The target is a phosphoesterase from Anaerococcus: MKVLVVSDTHGYVDDVLKFLNTNKVNLIIHAGDFSEDALKIKSISGIKTLRVKGNNDYLDNTSPDQRIINIYNHRILLVHGHKENVYYSKNSLIDKAIENECEMVIFGHTHTYCEDYDENFNIILLNPGSVSLPRDMIKSMAMIEINDYIKIKKICIN

The starting design is an 85-residue minibinder: MKEKLIEILVILEEGINRYYFRVPEDATEEEILERGKEILRKILRALEDEVVEEALVRVNGEWVRIPFKELFPDGDYSFLVERVR

Here is the predicted structure of the unmutated complex.
Amino acid sequence: MKVLVVSDTHGYVDDVLKFLNTNKVNLIIHAGDFSEDALKIKSISGIKTLRVKGNNDYLDNTSPDQRIINIYNHRILLVHGHKENVYYSKNSLIDKAIENECEMVIFGHTHTYCEDYDENFNIILLNPGSVSLPRDMIKSMAMIEINDYIKIKKICIN
Amino acid sequence: MKEKLIEILVILEEGINRYYFRVPEDATEEEILERGKEILRKILRALEDEVVEEALVRVNGEWVRIPFKELFPDGDYSFLVERVR
């Protein structure tokens, strides 16, 4: 199963849609800012899109604040990261993953790509960065391939 | 006016969604449940391509299951329990 992971699109979805024109995926995960962009991507592409609220989605009354996503036998926590203080540390993400028995956390907020592994609790941390407003100078998304294991590939735009 | 956060869980075939909403600190259990039902109707009508198993509101530390018939009396709620596009 191929999953495209995007975050912090801030109203600019053209590069996501362009990628989808030439790359087939089974599922899209959007980690917030803006949750409305996830609705737009789903509407145009027709691909199932899971979303959460970001810190700038204060008018969104229908998207969840947190999700647990089950794909085969993999439990994945999805949060935007603004309530978890991800600029300061990953500790709150790890605590939430343990509490919810998740092996992976997908988050956003920082506009910086992160692919990390907590060896103490065997938890994967993924931030796809921002496809439109990167703070690490590289527009990015992530592709995850999920079967018996999780494989992560960074996708750079430009 | 002082407010408190109330939790909603929507249990899906493929996951769990958690939502928060605000009520006045002195809200009664009945007021919390009615506000929770109002929000659940909006949330569940906005779900697409997901199968809903249960909907719950946290009331005074306990999870209260909300039957779909209470949310959509005499209405069609098949969109919650069957895959839709």
């Amino acid at each position: 199963m191929k999953v495209l992971v995007v975050s912090d699109t801030h109203g600019y979805v053209d590069d996501v849609l362009k990628f989808l024109n030439t790359n087939k995926v089974n599922l899209i995960i959007h980690a917030g800012d803006f949750s409305e962009d996830a609705l737009k991507i789903k509407s145009i592409s027709g691909i199932k899109t899971l979303r959460v609220k970001g810190n700038n989605d204060y008018l969104d009354n229908t998207s969840p604040d947190q999700r647990i996503i089950n794909i085969y036998n993999h439990r994945i926590l999805l949060v935007h990261g603004h309530k978890e203080n991800v600029y300061y540390s990953k500790n709150s993400l790890i605590d939430k993953a343990i509490e919810n028995e998740c092996e992976m956390v997908i988050f956003g907020h920082t506009h910086t790509y992160c692919e990390d592994y907590d060896e103490n609790f065997n938890i994967i941390l993924l931030n796809p960065g921002s496809v439109s407003l990167p703070r690490d100078m590289i527009k990015s998304m992530a592709m995850i391939e999920i079967n018996d294991y999780i494989k992560i590939k960074k996708i750079c735009i430009n | 006016m002082k407010e408190k956060l109330i939790e909603i869980l929507v249990i899906l075939e493929e996951g769990i969604n958690r939502y928060y909403f605000r009520v006045p600190e002195d809200a009664t259990e009945e007021e919390i449940l009615e506000r929770g039902k109002e929000i659940l109707r909006k949330i569940l009508r906005a779900l697409e391509d997901e199968v809903v198993e249960e909907a719950l509101v946290r009331v005074n530390g306990e999870w209260v299951r909300i039957p779909f018939k209470e949310l959509f009396p005499d209405g069609d709620y098949s969109f919650l329990v069957e895959r839709v596009r």

The site centers on the target strand from Asp65 to Asn70, which pairs with the binder's second strand. Nearby are the target loop from Asn61 to Pro64 and the positively charged target residues Lys42 and Lys48.

Every structure and outcome here comes from a computer prediction, and none was measured in the lab. Each mutant is made from the best design so far, called the reference, and is compared with it.

## Arg18 and Asp49

What happens when the binder's Arg18, in the second strand, changes to Lys and its loop residue Asp49 to Glu? Predicted binding is about the same, and neither mutation is kept. Position 18 hydrogen-bonds to target Asp65 and Gln66 through its backbone, as Lys still does. Glu49 loses a backbone hydrogen bond to target Lys48 but preserves the salt bridge with target Lys42. Both mutations conserve charge, which may explain the tolerance.

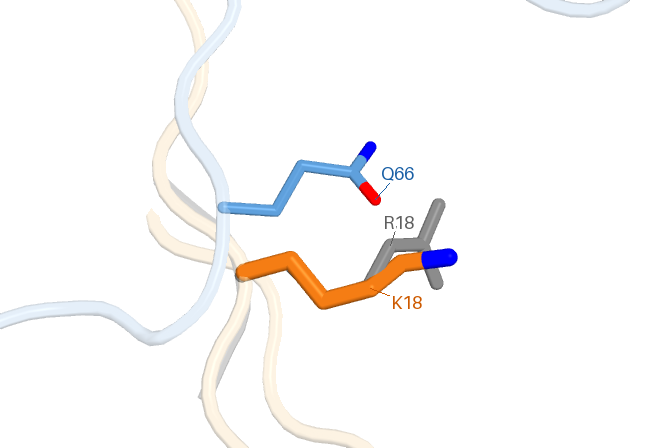
Arg18 to Lys near target Gln66, with the old side chain gray, the new one orange and target residues blue. Only one of the repeated predictions is pictured each time, with dashes for its possible hydrogen bonds; the discussion ignores those that don't recur across predictions.

## Asp49

What does the single mutation Asp49 to Lys do? It is expected to hurt. Asp49 bonds with target Lys42 and Lys48, whereas Lys49 cannot be placed reliably. A positive charge between those lysines is probably repelled.

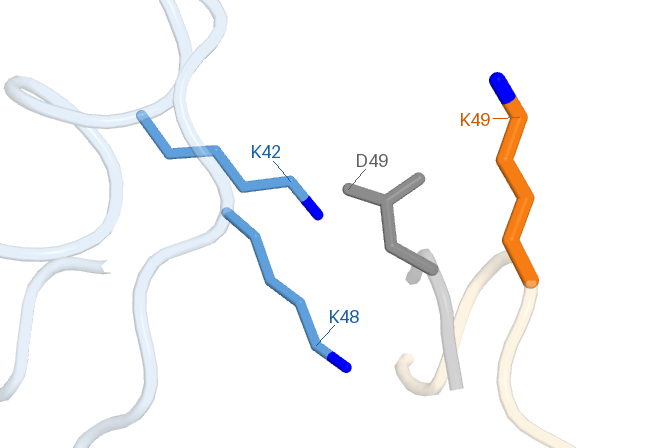
Asp49 to Lys, with target Lys42 and Lys48.

## Glu14

How does the binder respond to Glu14 to Asp, in the loop before its second strand? Predicted affinity is higher, and this mutant becomes the reference. Either acid forms a salt bridge with target Lys48 and a backbone hydrogen bond with target Asn70. The contacts do not explain the gain, though the shorter side chain may hold its charge in place more easily.

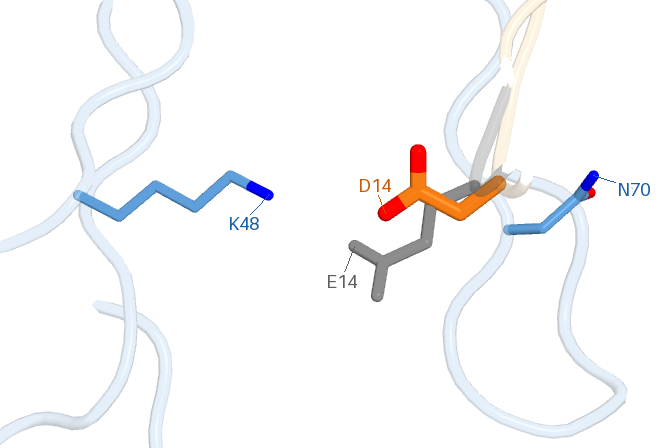
Glu14 to Asp, with target Lys48 and Asn70.

## Ile39

What comes of Ile39 to Arg, in the binder's first helix? Predicted binding is much stronger, so Arg39 joins Asp14 in the reference. Ile makes no lasting contact with the target, while Arg lies against target Asn61 and hydrogen-bonds to its backbone. The long, polar side chain appears to add an anchor that outweighs having the like charge of target Lys53 nearby.

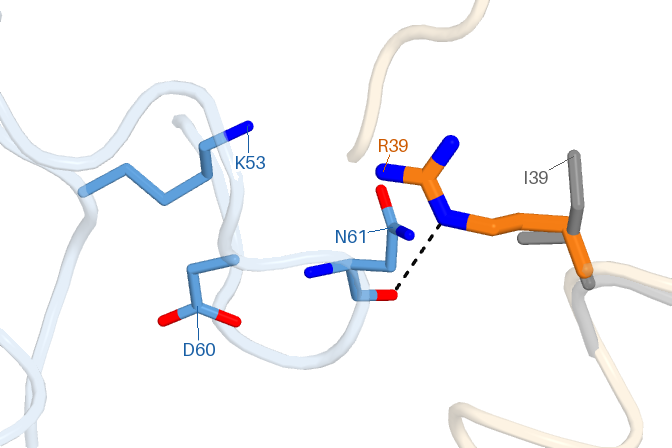
Ile39 to Arg, with target Lys53, Asp60 and Asn61.

## Arg39 and Asp49

What if Arg39 to Asn in that helix is paired with Asp49 to Lys in the loop? The predicted effect is strongly negative. Neither new residue keeps a steady hold on the target, so the contact with target Asn61 and the salt bridge with target Lys42 both disappear. Asn is probably too short to replace Arg, but Lys49 is already unfavorable alone, and their shares cannot be separated.

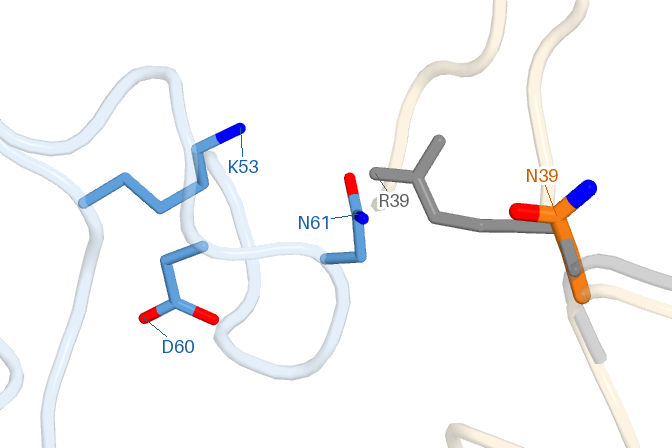
Arg39 to Asn, with target Lys53, Asp60 and Asn61.

## Asn17 and Tyr20

How does the second strand take Asn17 to Pro together with Tyr20 to Phe? Predicted affinity is far lower. In the reference, Asn17 nestles against target Pro64 and Arg67 and hydrogen-bonds to the latter, while Tyr20 rests on target Asp65 and makes a backbone hydrogen bond to it. Both new positions are uncertain in the model. Proline lacks a backbone NH and often disrupts strands, making it the likelier cause, but neither mutation is tested alone.

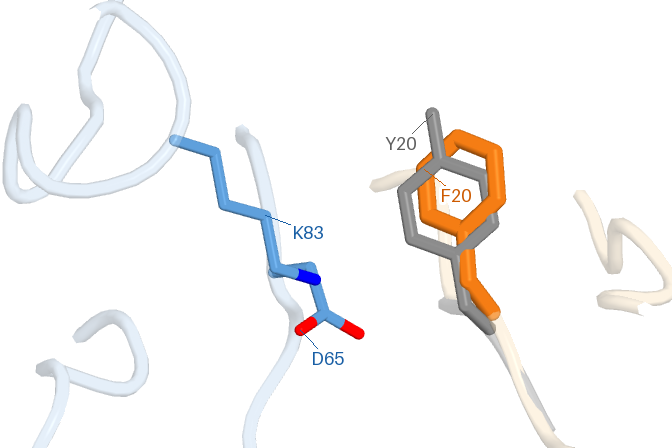
Tyr20 to Phe, overlaid on the reference pose, with target Asp65 and Lys83.

## Asp14

What is the effect of Asp14 to Thr in the binder's loop? It is expected to reduce affinity. Thr retains the backbone hydrogen bond with target Asn70 but cannot form the salt bridge with target Lys48. Since both Glu and Asp make that bridge, negative charge seems valuable here.

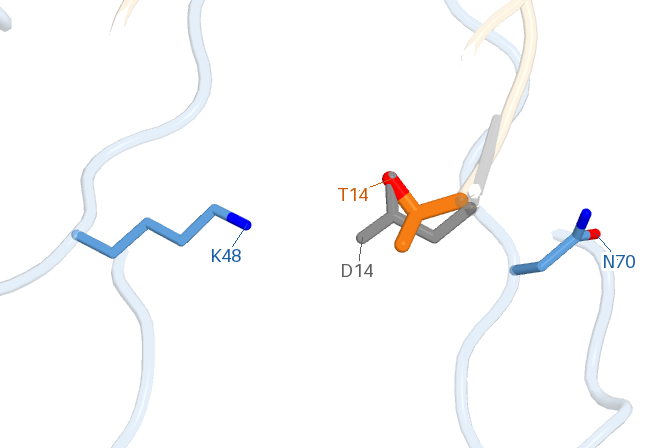
Asp14 to Thr, with target Lys48 and Asn70.

## Leu12

Does Leu12 to Met, in the binder's first strand, make a difference? Yes, predicted binding is weaker. Both side chains only graze target Arg67, so the contacts offer no explanation. Branched Leu may support the binder's own structure better than flexible Met.

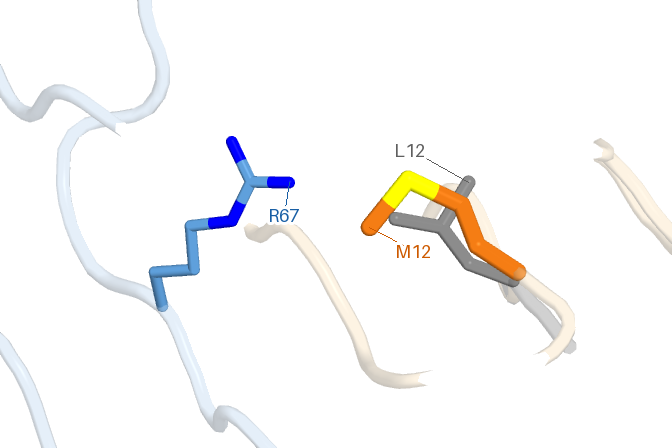
Leu12 to Met, with target Arg67.

## Asn17

How does Asn17 to Lys fare in the second strand? It is expected to hurt badly. Asn fits against target Pro64 and hydrogen-bonds to target Arg67, but the model finds no dependable position for Lys. Its greater length and positive charge plausibly suit this spot beside an arginine poorly.

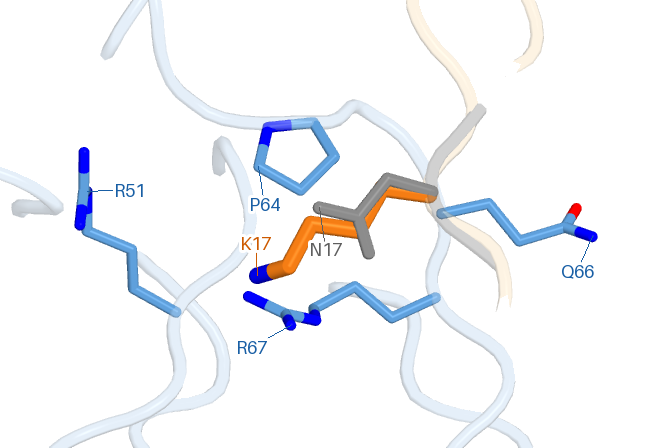
Asn17 to Lys, overlaid on the reference pose, with target Arg51, Pro64, Gln66 and Arg67.

## Asp49 again

What follows from Asp49 to Gln in the binder's loop? Predicted affinity is lower. The salt bridge with target Lys42 goes, and Gln finds no stable contact to replace it. Gln resembles the tolerated Glu but is neutral, which points to charge as the useful feature.

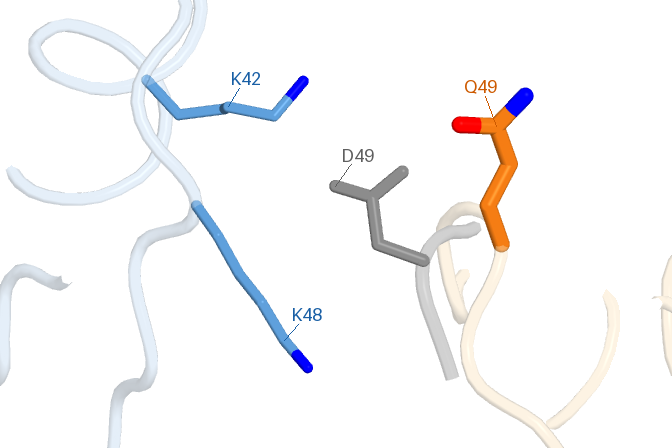
Asp49 to Gln, with target Lys42 and Lys48.

## Asp49 and an aromatic ring

And Asp49 to Tyr, at the same loop position? The predicted effect is negative. Tyr leans on target Lys42 and hydrogen-bonds to it, but these neutral contacts apparently do not make up for the salt bridge.

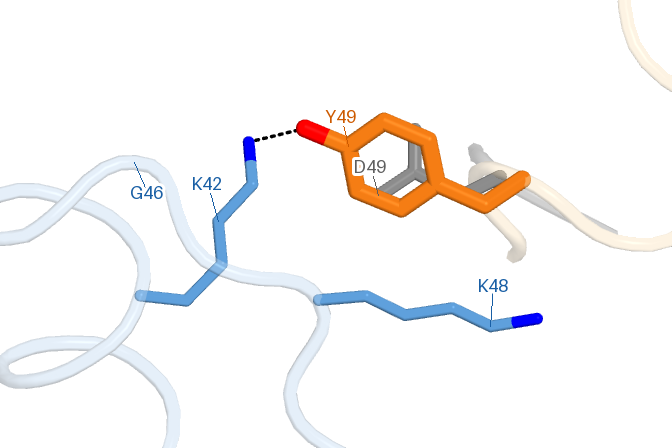
Asp49 to Tyr, with target Lys42, Gly46 and Lys48.

## Leu12 again

What does Leu12 to Ala do in the first strand? Predicted binding is much weaker. The faint contact with target Arg67 vanishes, while binder Asp49 gains one with target Lys48. Such small changes hardly explain the loss. Taken with the Met mutant, the result suggests that Leu's size and shape help brace the binder.

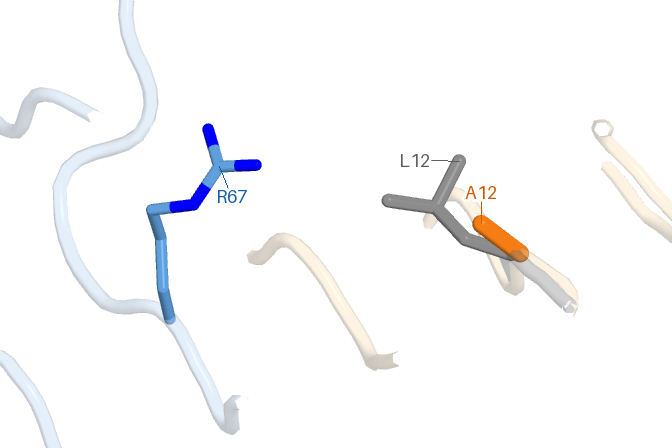
Leu12 to Ala, with target Arg67.

## Tyr20 and Glu48

What about Tyr20 to Ser in the second strand, combined with Glu48 to Thr in a binder loop? The pair is expected to enhance affinity, and both mutations enter the reference. Ser20 keeps the backbone hydrogen bond to target Asp65 and trades the ring's packing for a further hydrogen bond, as suits a small hydroxyl beside an acid. Thr48 gives up a salt bridge with target Lys42 and now only brushes it. The new bond may outweigh that loss, but neither mutation can be credited alone.

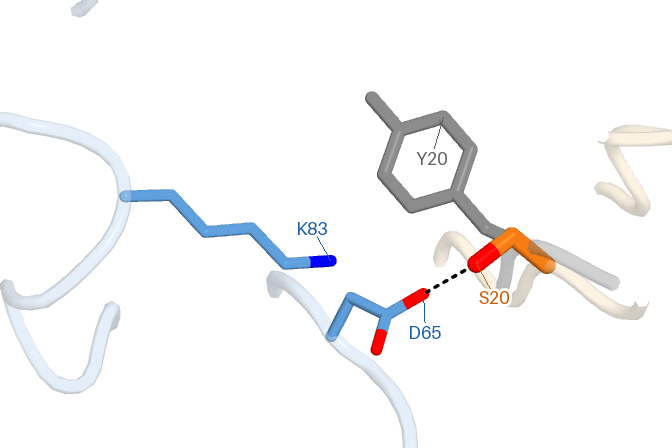
Tyr20 to Ser, with target Asp65 and Lys83.

## Leu12 and Glu50

How do Leu12 to Met in the first strand and Glu50 to Leu in the loop perform together? They are expected to hurt. Glu50 lies along target Lys48 and forms a salt bridge with target Arg67, whereas Leu only skims both. Met12, like Leu12, has marginal contact with that arginine. Losing the bridge is a plausible cost, but Met12 is unfavorable by itself in an earlier reference and could account for the result.

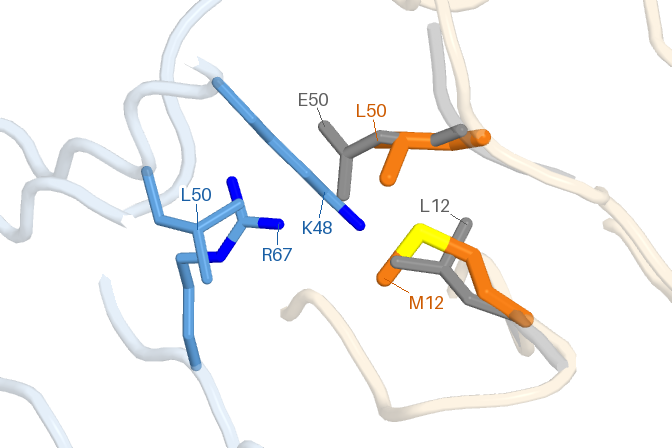
Glu50 to Leu and Leu12 to Met, with target Lys48, Leu50 and Arg67.

## Asn17 again

What happens with Asn17 to His in the second strand? Predicted affinity falls sharply. His reproduces Asn's contacts with target Pro64 and Arg67, hydrogen bond included. However, binder Glu50 switches its salt bridge from target Arg67 to target Lys48. The bulkier ring may disturb the arrangement around the arginine, although the contacts do not clearly explain so large a loss.

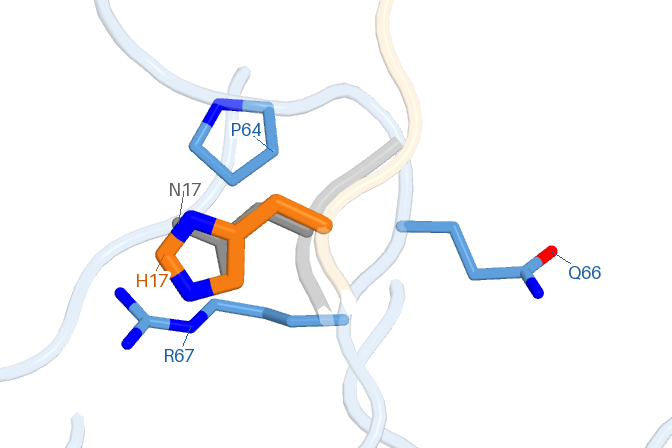
Asn17 to His, with target Pro64, Gln66 and Arg67.

## Ile16

What is the result of Ile16 to Ser, in the same strand? Predicted binding is essentially unchanged, and the reference keeps Ile. Ser loses the hydrophobic contact with target Ile68 but maintains the backbone pairing with it. The backbone therefore seems to matter more than the side chain here.

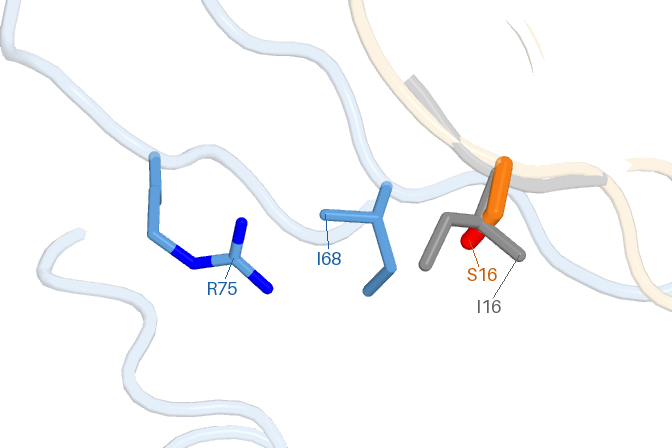
Ile16 to Ser, with target Ile68 and Arg75.

## Binder Lys42

How does Lys42 to Ile, in the binder's first helix, turn out? The predicted effect is neutral, and the mutation is not kept. Lys just reaches target Thr62, and Ile lightly touches target Asn61 and Thr62. Neither engages closely, so this position probably contributes little.

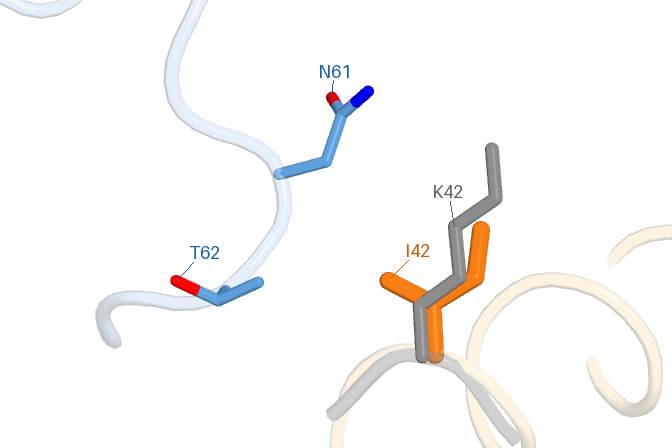
Binder Lys42 to Ile, with target Asn61 and Thr62.

## The final design

The best design overall carries Glu14 to Asp, Tyr20 to Ser, Ile39 to Arg and Glu48 to Thr. Its predicted binding is much stronger than the starting design's, and its interface is modelled with confidence.

Its sequence is: MKEKLIEILVILEDGINRYSFRVPEDATEEEILERGKERLRKILRALTDEVVEEALVRVNGEWVRIPFKELFPDGDYSFLVERVR

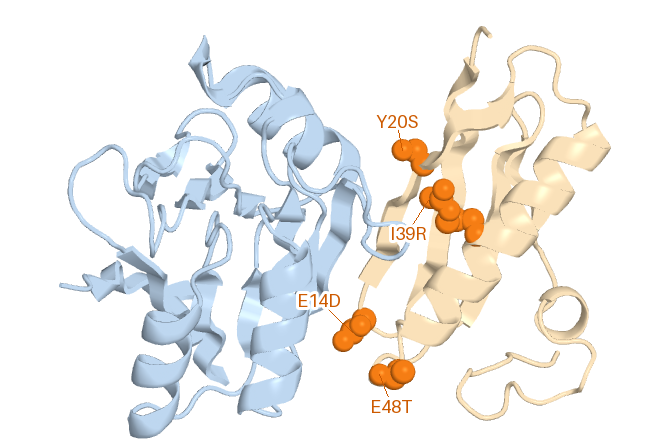
The final complex, with the target pale blue, the binder pale orange and side chains that differ from the start as orange spheres.

## What this target wants

The predictions favor a binder strand that pairs with target Asp65 to Asn70, using the backbone at binder positions 14, 16, 18 and 20. Position 16 tolerates Ser and position 18 tolerates Lys. Ser20 offers a hydroxyl to target Asp65, though it is only tested alongside Thr48.

Around that strand, the predictions favor acids facing the target's positive charges: Asp14 for Lys48, Asp or Glu at 49 for Lys42 and, less certainly, Glu50 for Arg67. The acid at binder position 48 appears dispensable. Arg39 gives the largest predicted gain and still lies against target Asn61 in the final model, although its hydrogen bond is no longer seen. Binder Tyr19 and Ala46, both untested, also cover that target loop.

The predictions also favor keeping the binder's compact, polar Asn17 and its Leu12, despite the latter's slight contact with the target. They argue against Lys, His and probably Pro at 17, Met or Ala at 12, a neutral residue at 14, and neutral or positive residues at 49.